# Fitting an antibody to a charged helical surface

Charged side chains are comfortable in water, so a binder that covers them must repay their lost hydration with salt bridges or hydrogen bonds. That is the problem at this largely helical site on putative 2'-deoxynucleoside 5'-phosphate N-hydrolase 1, where acidic and basic residues mingle with nonpolar ones.

Target sequence: MNFYFAGAIRGGRDDAEIYRNIIEFLQSRGTVLTEHVGDETLLQEEQSLSEKEIYARDMRWLEEADLLIAEVSTPSLGVGYELAVAEKLNIPCLCLFRNNKNNSLSAMIAGNSFFKVIVYTSLKEVEKYISHSLQKFFDSKSQINPFS

Starting antibody Fv: VH: QVQLVESGGGVVRPGRSLRLSCAASGFTISSRSMNWVRQAPGKGLEWVAYIRWSNGIKYYRDSVKGRFTISRDDSKNTLYLQMNSLRTEDTAVYYCARPLIPMPKSRQNPNDPEVWGLGTTVTVSS VL: DIVMTQSPLSLSVTPGEPASISCRSSQSLLGFGSSGIPDWYLQKPGHSPQLLIYLNTQRASGVPDRFSGSGSGTEYTLKISRVEAEDVGVYYCMQTNEGRLTFGQGTKLEIK

The predicted pose of the binder on its target:
Amino acid sequence: MNFYFAGAIRGGRDDAEIYRNIIEFLQSRGTVLTEHVGDETLLQEEQSLSEKEIYARDMRWLEEADLLIAEVSTPSLGVGYELAVAEKLNIPCLCLFRNNKNNSLSAMIAGNSFFKVIVYTSLKEVEKYISHSLQKFFDSKSQINPFS
Amino acid sequence: QVQLVESGGGVVRPGRSLRLSCAASGFTISSRSMNWVRQAPGKGLEWVAYIRWSNGIKYYRDSVKGRFTISRDDSKNTLYLQMNSLRTEDTAVYYCARPLIPMPKSRQNPNDPEVWGLGTTVTVSS
Amino acid sequence: DIVMTQSPLSLSVTPGEPASISCRSSQSLLGFGSSGIPDWYLQKPGHSPQLLIYLNTQRASGVPDRFSGSGSGTEYTLKISRVEAEDVGVYYCMQTNEGRLTFGQGTKLEIK
């Protein structure tokens, strides 16, 4: 199982911890191609790559991904772009949103029925939903969108 | 050690069928996307077929579409190429290959390169 | 759909001299959702192909730094800064797009 995790790299320290926790859960179930999103050291190593190299790598990762898991609480142009490419590739997308304070989810994500949006307050909710969805995916031999 | 071993090649007349096998060891074949690539005598490399590991989506070179079928059997850890209605232009060495995915650092292993088999020869002649 | 055209198709090089192989695609390999910037392969005589360069510029494990890739758009180049006897074989550029692969015709490198 190859996961593509998408998150806002410039979302601050609190987001980095949330991303790390989700990535660690996903790593118990398969490979997270984008594990660097939750790791400051790995993010720094990425800075040695050109923008074209990063883009091409990430697109090659998307082609090999089974599922895209996006944390969309902090707006990110990169996450939005990755979601659009994943839809083009027909890769099931789960969007995780913390409805806290003043943030609202972009209509470009919330209004697109290809994306499954889950509002969550705890990591346990996320883990339970993903665990159930992965079972559906396995039972269908990867033929069903597990988030629908 | 990761290894791919092809078999099932041979000499056949046009219109006949062959099934090529690619036995995988050192990894689970269903965990990776796989390719068949062929090389006619004295010619370059030519992609034949692809299977995406997760959803089993398959792509074929136009000249083999409808005649060849890529598949896998997880219980035998084996990739297959069923070749029907063989033509003389299908004469080649057939390789199975596991492409490189640029793996993240937690999954990098010095023994996890792109892997090709040694090939199996298919000759289609009258 | 995407055609990869290599030039030259054959090279004869004195050991220690540089070599350059170009690969032209029929359309740009970068763009929306495109992963198709080329990989480079070497097939030594009597052997299966081996990956040299992936993602245009990244050397595979164990590949010497005298091999380098460059280019963008429709034009890509593999360079060998100093050719050695072990470099003999046929070089291929390759692109992939949604699991479909296209190889160039190959460039045979020989030692003078």

All structures here are modelled, and computation, not experiment, decides whether an edit helps, harms or maintains binding. Numbering runs sequentially along each chain. Antibody residues are marked heavy or light, and unmarked residues belong to the target. Each mutant is built on and compared with the current lead, initially the starting design.

## Mutant 1

The edits are light Ile37 to Val and light Thr96 to Lys. The isoleucine rests on Ala56, its backbone hydrogen-bonded to Arg60; the threonine has no stable partner.

The pair is predicted to strengthen binding and becomes the current lead. The valine still meets Ala56, while the lysine forms a salt bridge with Glu64. Charge pairing plausibly helps, though neither edit is tested alone.

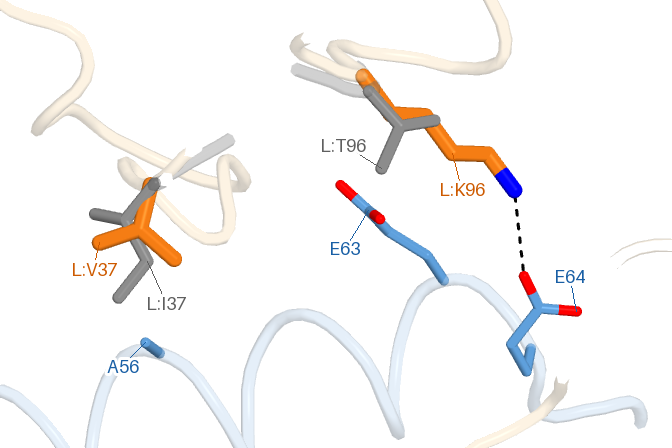
Light Ile37 to Val and light Thr96 to Lys, with old side chains gray, new ones orange, and target Ala56, Glu63 and Glu64 blue. These views use one predicted model apiece and draw its polar contacts as dashes; the text goes by what most predictions agree on, which may be fewer bonds.

## Mutant 2

Heavy Ile101 to Ser accompanies heavy Arg107 to Leu. The isoleucine lies against Glu64; the arginine touches Thr31 and hydrogen-bonds to the Gly30 backbone.

Binding is predicted to weaken, so both are dropped. Neither replacement holds a contact, probably because serine is too short and leucine's side chain cannot hydrogen-bond.

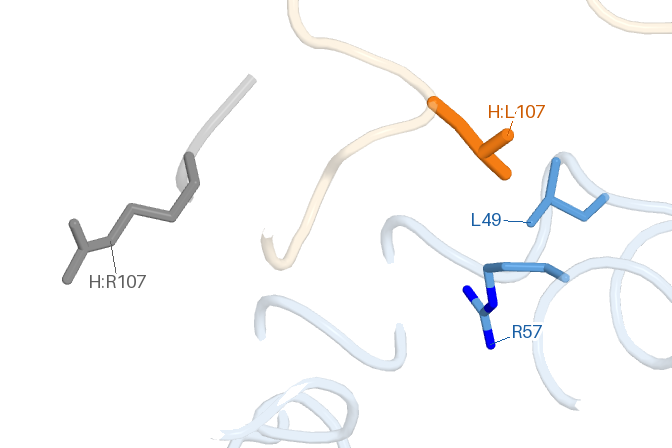
Heavy Arg107 to Leu with Leu49 and Arg57, the old binder overlaid on the new pose.

## Mutant 3

Light Phe32 to Tyr adds a hydroxyl to a ring that contacts Tyr81.

This single edit is predicted to strengthen binding and joins the current lead. The ring now lies against Val85, Lys88 and Leu89, and heavy Asn55 and heavy Ile57 also engage Leu89. Tyrosine may suit this partly charged patch by combining a nonpolar face with a polar tip.

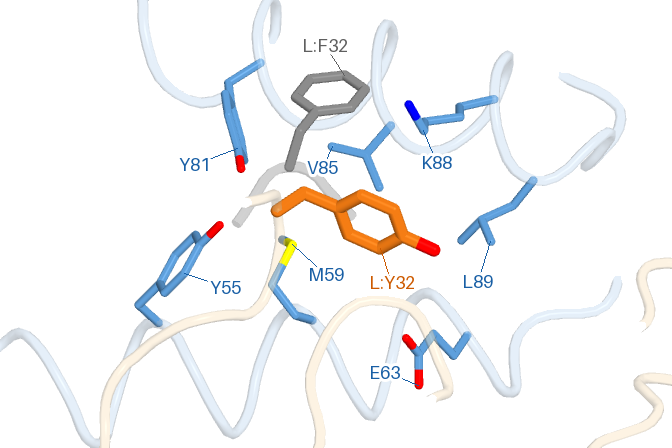
Light Phe32 to Tyr with Tyr81, Val85, Lys88 and Leu89.

## Mutant 4

Heavy Ser106 to His comes with light Ser35 to Phe. The heavy serine hydrogen-bonds to Glu35 through backbone and side chain; the light serine's backbone bonds to Lys52.

The mutant is predicted to weaken binding and is set aside. Histidine keeps one Glu35 bond and reaches Leu42, and phenylalanine leans on Lys52. However, several backbone hydrogen bonds disappear, suggesting that the rings displace their loops.

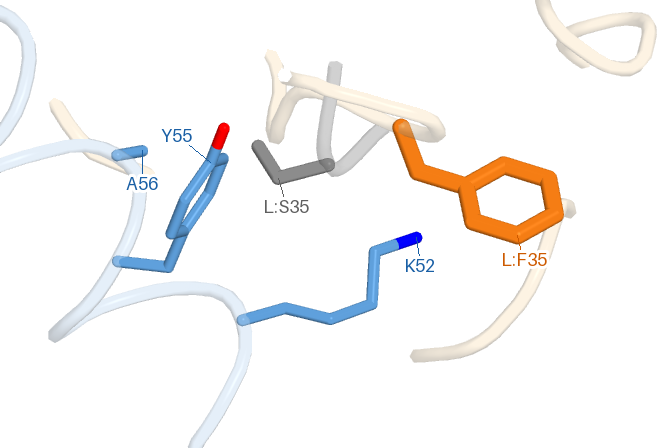
Light Ser35 to Phe with Lys52, Tyr55 and Ala56.

## Mutant 5

Next come light Val37 to Asn and light Asp39 to Tyr. The valine sits against Lys52, Glu53 and Ala56; the aspartate forms a salt bridge with Arg60.

Together they are predicted to weaken binding greatly, and the current lead stands. No reliable pose emerges, so new contacts are unknown. Removing Arg60's charge partner is one plausible cause.

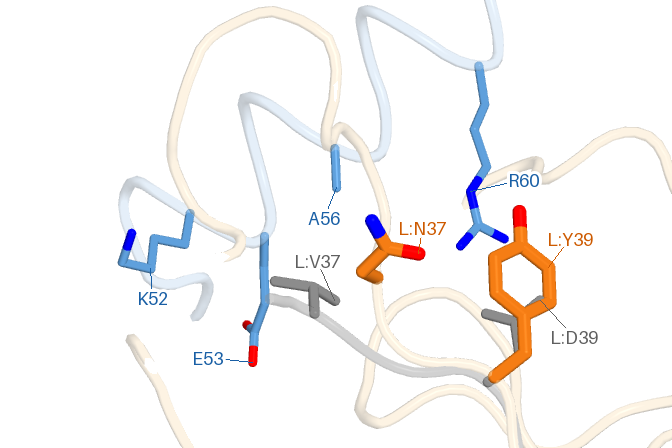
Light Val37 to Asn and light Asp39 to Tyr, overlaid on the earlier pose, with Lys52, Glu53, Ala56 and Arg60.

## Mutant 6

This mutant combines heavy Ile57 to Met with light Asn56 to Ile. Beforehand, heavy Ile57 contacts Leu89 and light Asn56 hydrogen-bonds to Glu53.

Weaker binding is predicted, and neither edit stays. Methionine finds no lasting contact, and the new isoleucine only grazes Glu53. Lost packing and a carboxylate deprived of its partner could both contribute.

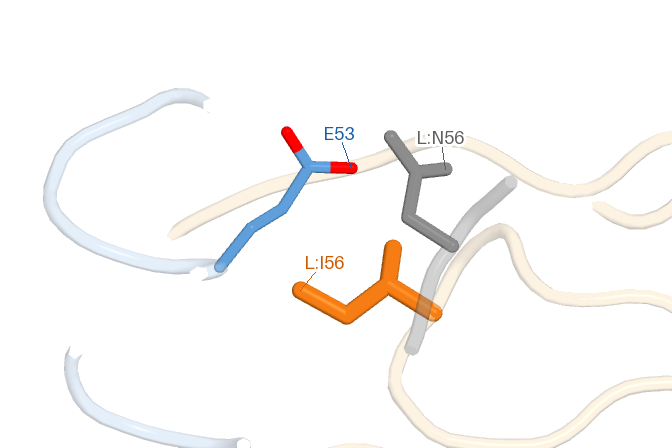
Light Asn56 to Ile with Glu53.

## Mutant 7

Heavy Lys105 to Tyr replaces a residue that touches Leu42, pairs with Glu45 and bonds through its backbone to Glu35.

Predicted binding is about unchanged, so the lysine stays. Tyrosine makes no persistent contact, implying that the salt bridge adds little, perhaps because water competes for both charges.

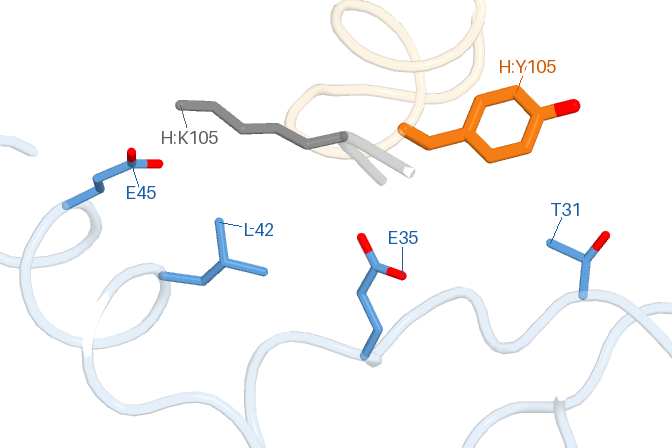
Heavy Lys105 to Tyr with Glu35, Leu42 and Glu45.

## Mutant 8

Heavy Asn55 to Ser shortens a side chain that touches Leu89 and Asn90 and hydrogen-bonds to the Leu89 backbone.

The edit is predicted roughly to preserve binding and is not adopted. Serine merely brushes Leu89, so the asparagine's contacts appear dispensable.

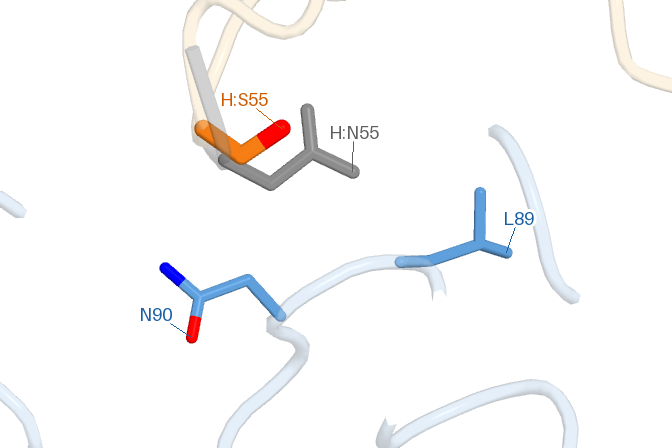
Heavy Asn55 to Ser with Leu89 and Asn90.

## Mutant 9

Heavy Asn55 to Ile revisits that contact with Leu89 and Asn90, alongside heavy Pro102 to Leu. The proline's backbone hydrogen-bonds to Trp61.

This combination is predicted to weaken binding and is discarded. Isoleucine moves to Phe137 and Ser142, while leucine adds contacts with Arg57, Arg60 and Glu64. Losing proline's rigidity, or the bond from heavy Ser33 to Glu64, may outweigh these gains.

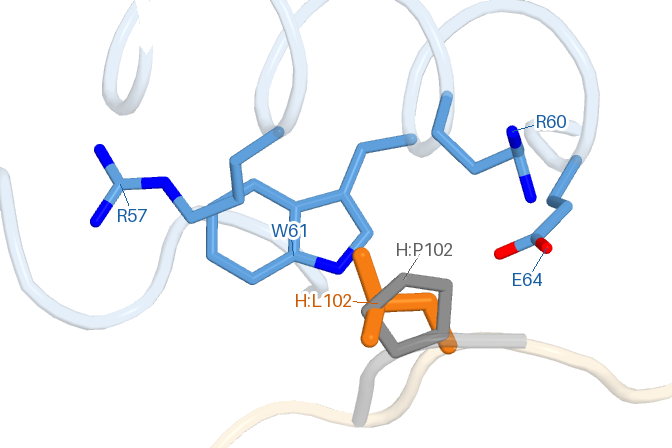
Heavy Pro102 to Leu with Arg57, Arg60, Trp61 and Glu64.

## Mutant 10

Light Ser34 to Lys changes a residue that only skims Tyr55.

Binding is predicted to hold about level, and the current lead remains. Lysine finds no regular partner. The pose shifts, with gains and losses elsewhere that seem to cancel.

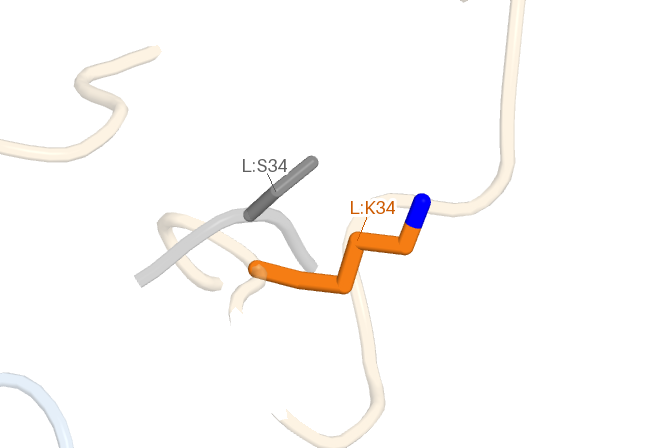
Light Ser34 to Lys, the old binder overlaid on the new pose.

## Mutant 11

Heavy Trp53 to Pro is paired with light Glu98 to Ile. The tryptophan makes glancing contact with Asp66, as does the glutamate with Glu63 and Lys88.

These edits are predicted to strengthen binding greatly, and both enter the current lead. Proline fits against Glu63 and Glu64, isoleucine against Met59, Glu63 and Leu89, and heavy Arg32 gains a salt bridge with Glu64. Closer packing and less negative charge near Glu63 probably help, but the edits' shares cannot be separated.

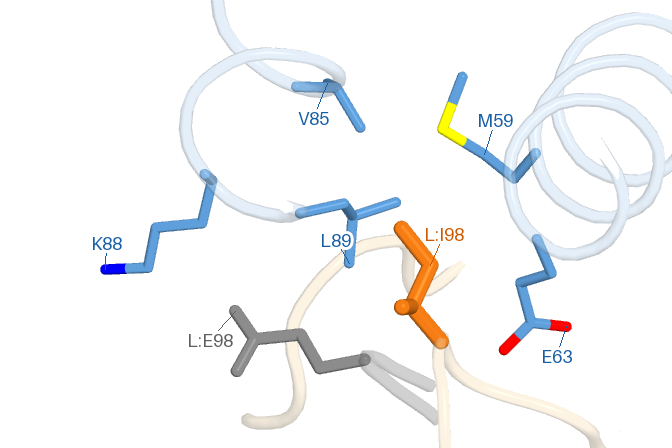
Light Glu98 to Ile with Met59, Glu63, Lys88 and Leu89.

## Mutant 12

The edits are light Val37 to Tyr and light Leu55 to Trp. The valine contacts Lys52 and Glu53; the leucine covers Ala56, Arg57 and Arg60.

Predicted binding weakens sharply, so neither is kept. Tryptophan retains the leucine's partners, but tyrosine disengages and the pose shifts. The rings may be too bulky to sit against this helix.

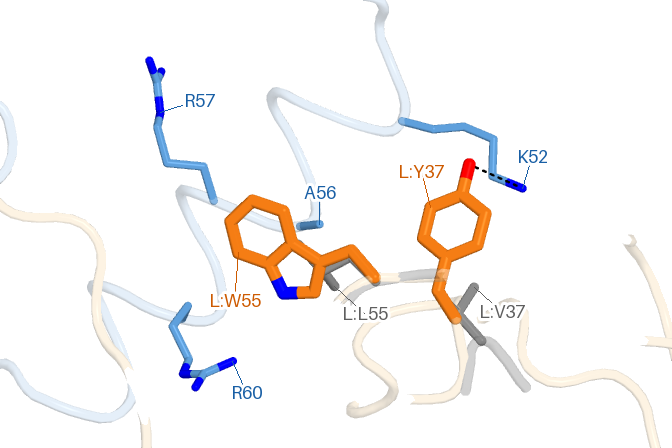
Light Val37 to Tyr and light Leu55 to Trp with Lys52, Ala56, Arg57 and Arg60, the old binder overlaid on the new pose.

## Mutant 13

Light Val37 to His accompanies light Asn56 to Asp. The valine touches Lys52 and Glu53, and the asparagine hydrogen-bonds to Glu53.

The pair is predicted to weaken binding severely and is dropped. Histidine scarcely reaches Lys52, and aspartate places a negative charge beside Glu53, likely turning attraction into repulsion.

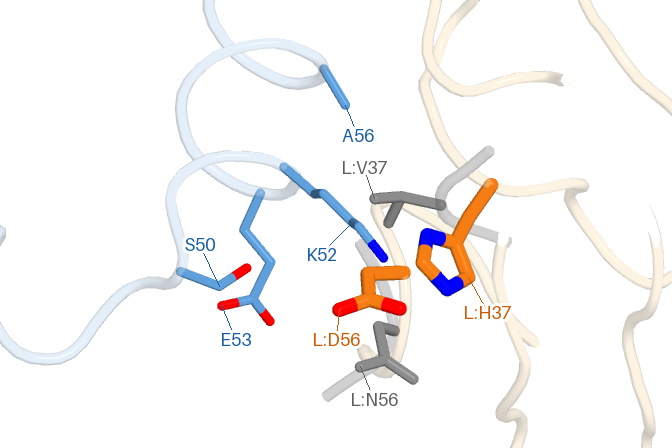
Light Val37 to His and light Asn56 to Asp with Lys52, Glu53 and Ala56.

## Mutant 14

Heavy Met103 to Gln comes with light Leu55 to Gly. The methionine has no consistent contact, whereas the leucine spans Ala56, Arg57 and Arg60.

Much weaker binding is predicted, and the current lead stands. Glutamine also lacks a partner, and glycine hardly meets Ala56. Lost leucine packing is the likelier cause, though it is not isolated.

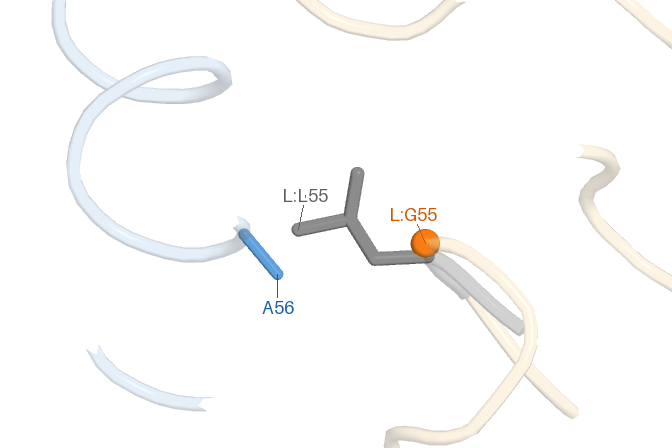
Light Leu55 to Gly with Ala56, the old binder overlaid on the new pose.

## What this target wants

The best design is mutant 11, predicted to bind far more strongly than the start. It carries heavy Pro53 with light Tyr32, Val37, Lys96 and Ile98.

Final sequence: VH: QVQLVESGGGVVRPGRSLRLSCAASGFTISSRSMNWVRQAPGKGLEWVAYIRPSNGIKYYRDSVKGRFTISRDDSKNTLYLQMNSLRTEDTAVYYCARPLIPMPKSRQNPNDPEVWGLGTTVTVSS VL: DIVMTQSPLSLSVTPGEPASISCRSSQSLLGYGSSGVPDWYLQKPGHSPQLLIYLNTQRASGVPDRFSGSGSGTEYTLKISRVEAEDVGVYYCMQKNIGRLTFGQGTKLEIK

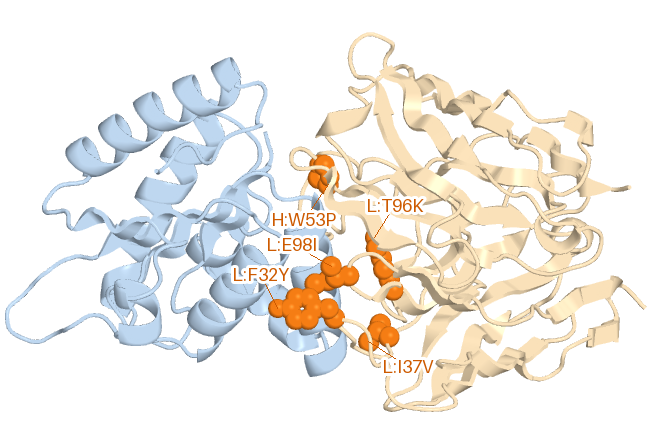
The final complex, target pale blue and binder pale orange, with side chains that differ from the start as orange spheres.

The predictions favor complementary partners for the helix's charges: light Lys96 by Glu63, heavy Arg32 by Glu64, light Asp39 by Arg60, and a neutral hydrogen-bond donor, light Asn56, by Glu53. Around these, they favor compact nonpolar side chains at light Val37, Leu55 and Ile98 and at heavy Pro53, Ile57, Ile101 and Pro102. Light Tyr32, against Val85 and Lys88, is the only gain traced to a single edit; the other preferences rest on paired edits or modelled contacts.

Heavy positions 55 and 105 and light position 34 tolerate the single edits tried. The predictions disfavor mutants that put polar or aromatic residues at light 37, greatly enlarge or remove the side chain at light 55, take away Arg60's acidic partner, or set an acid beside Glu53.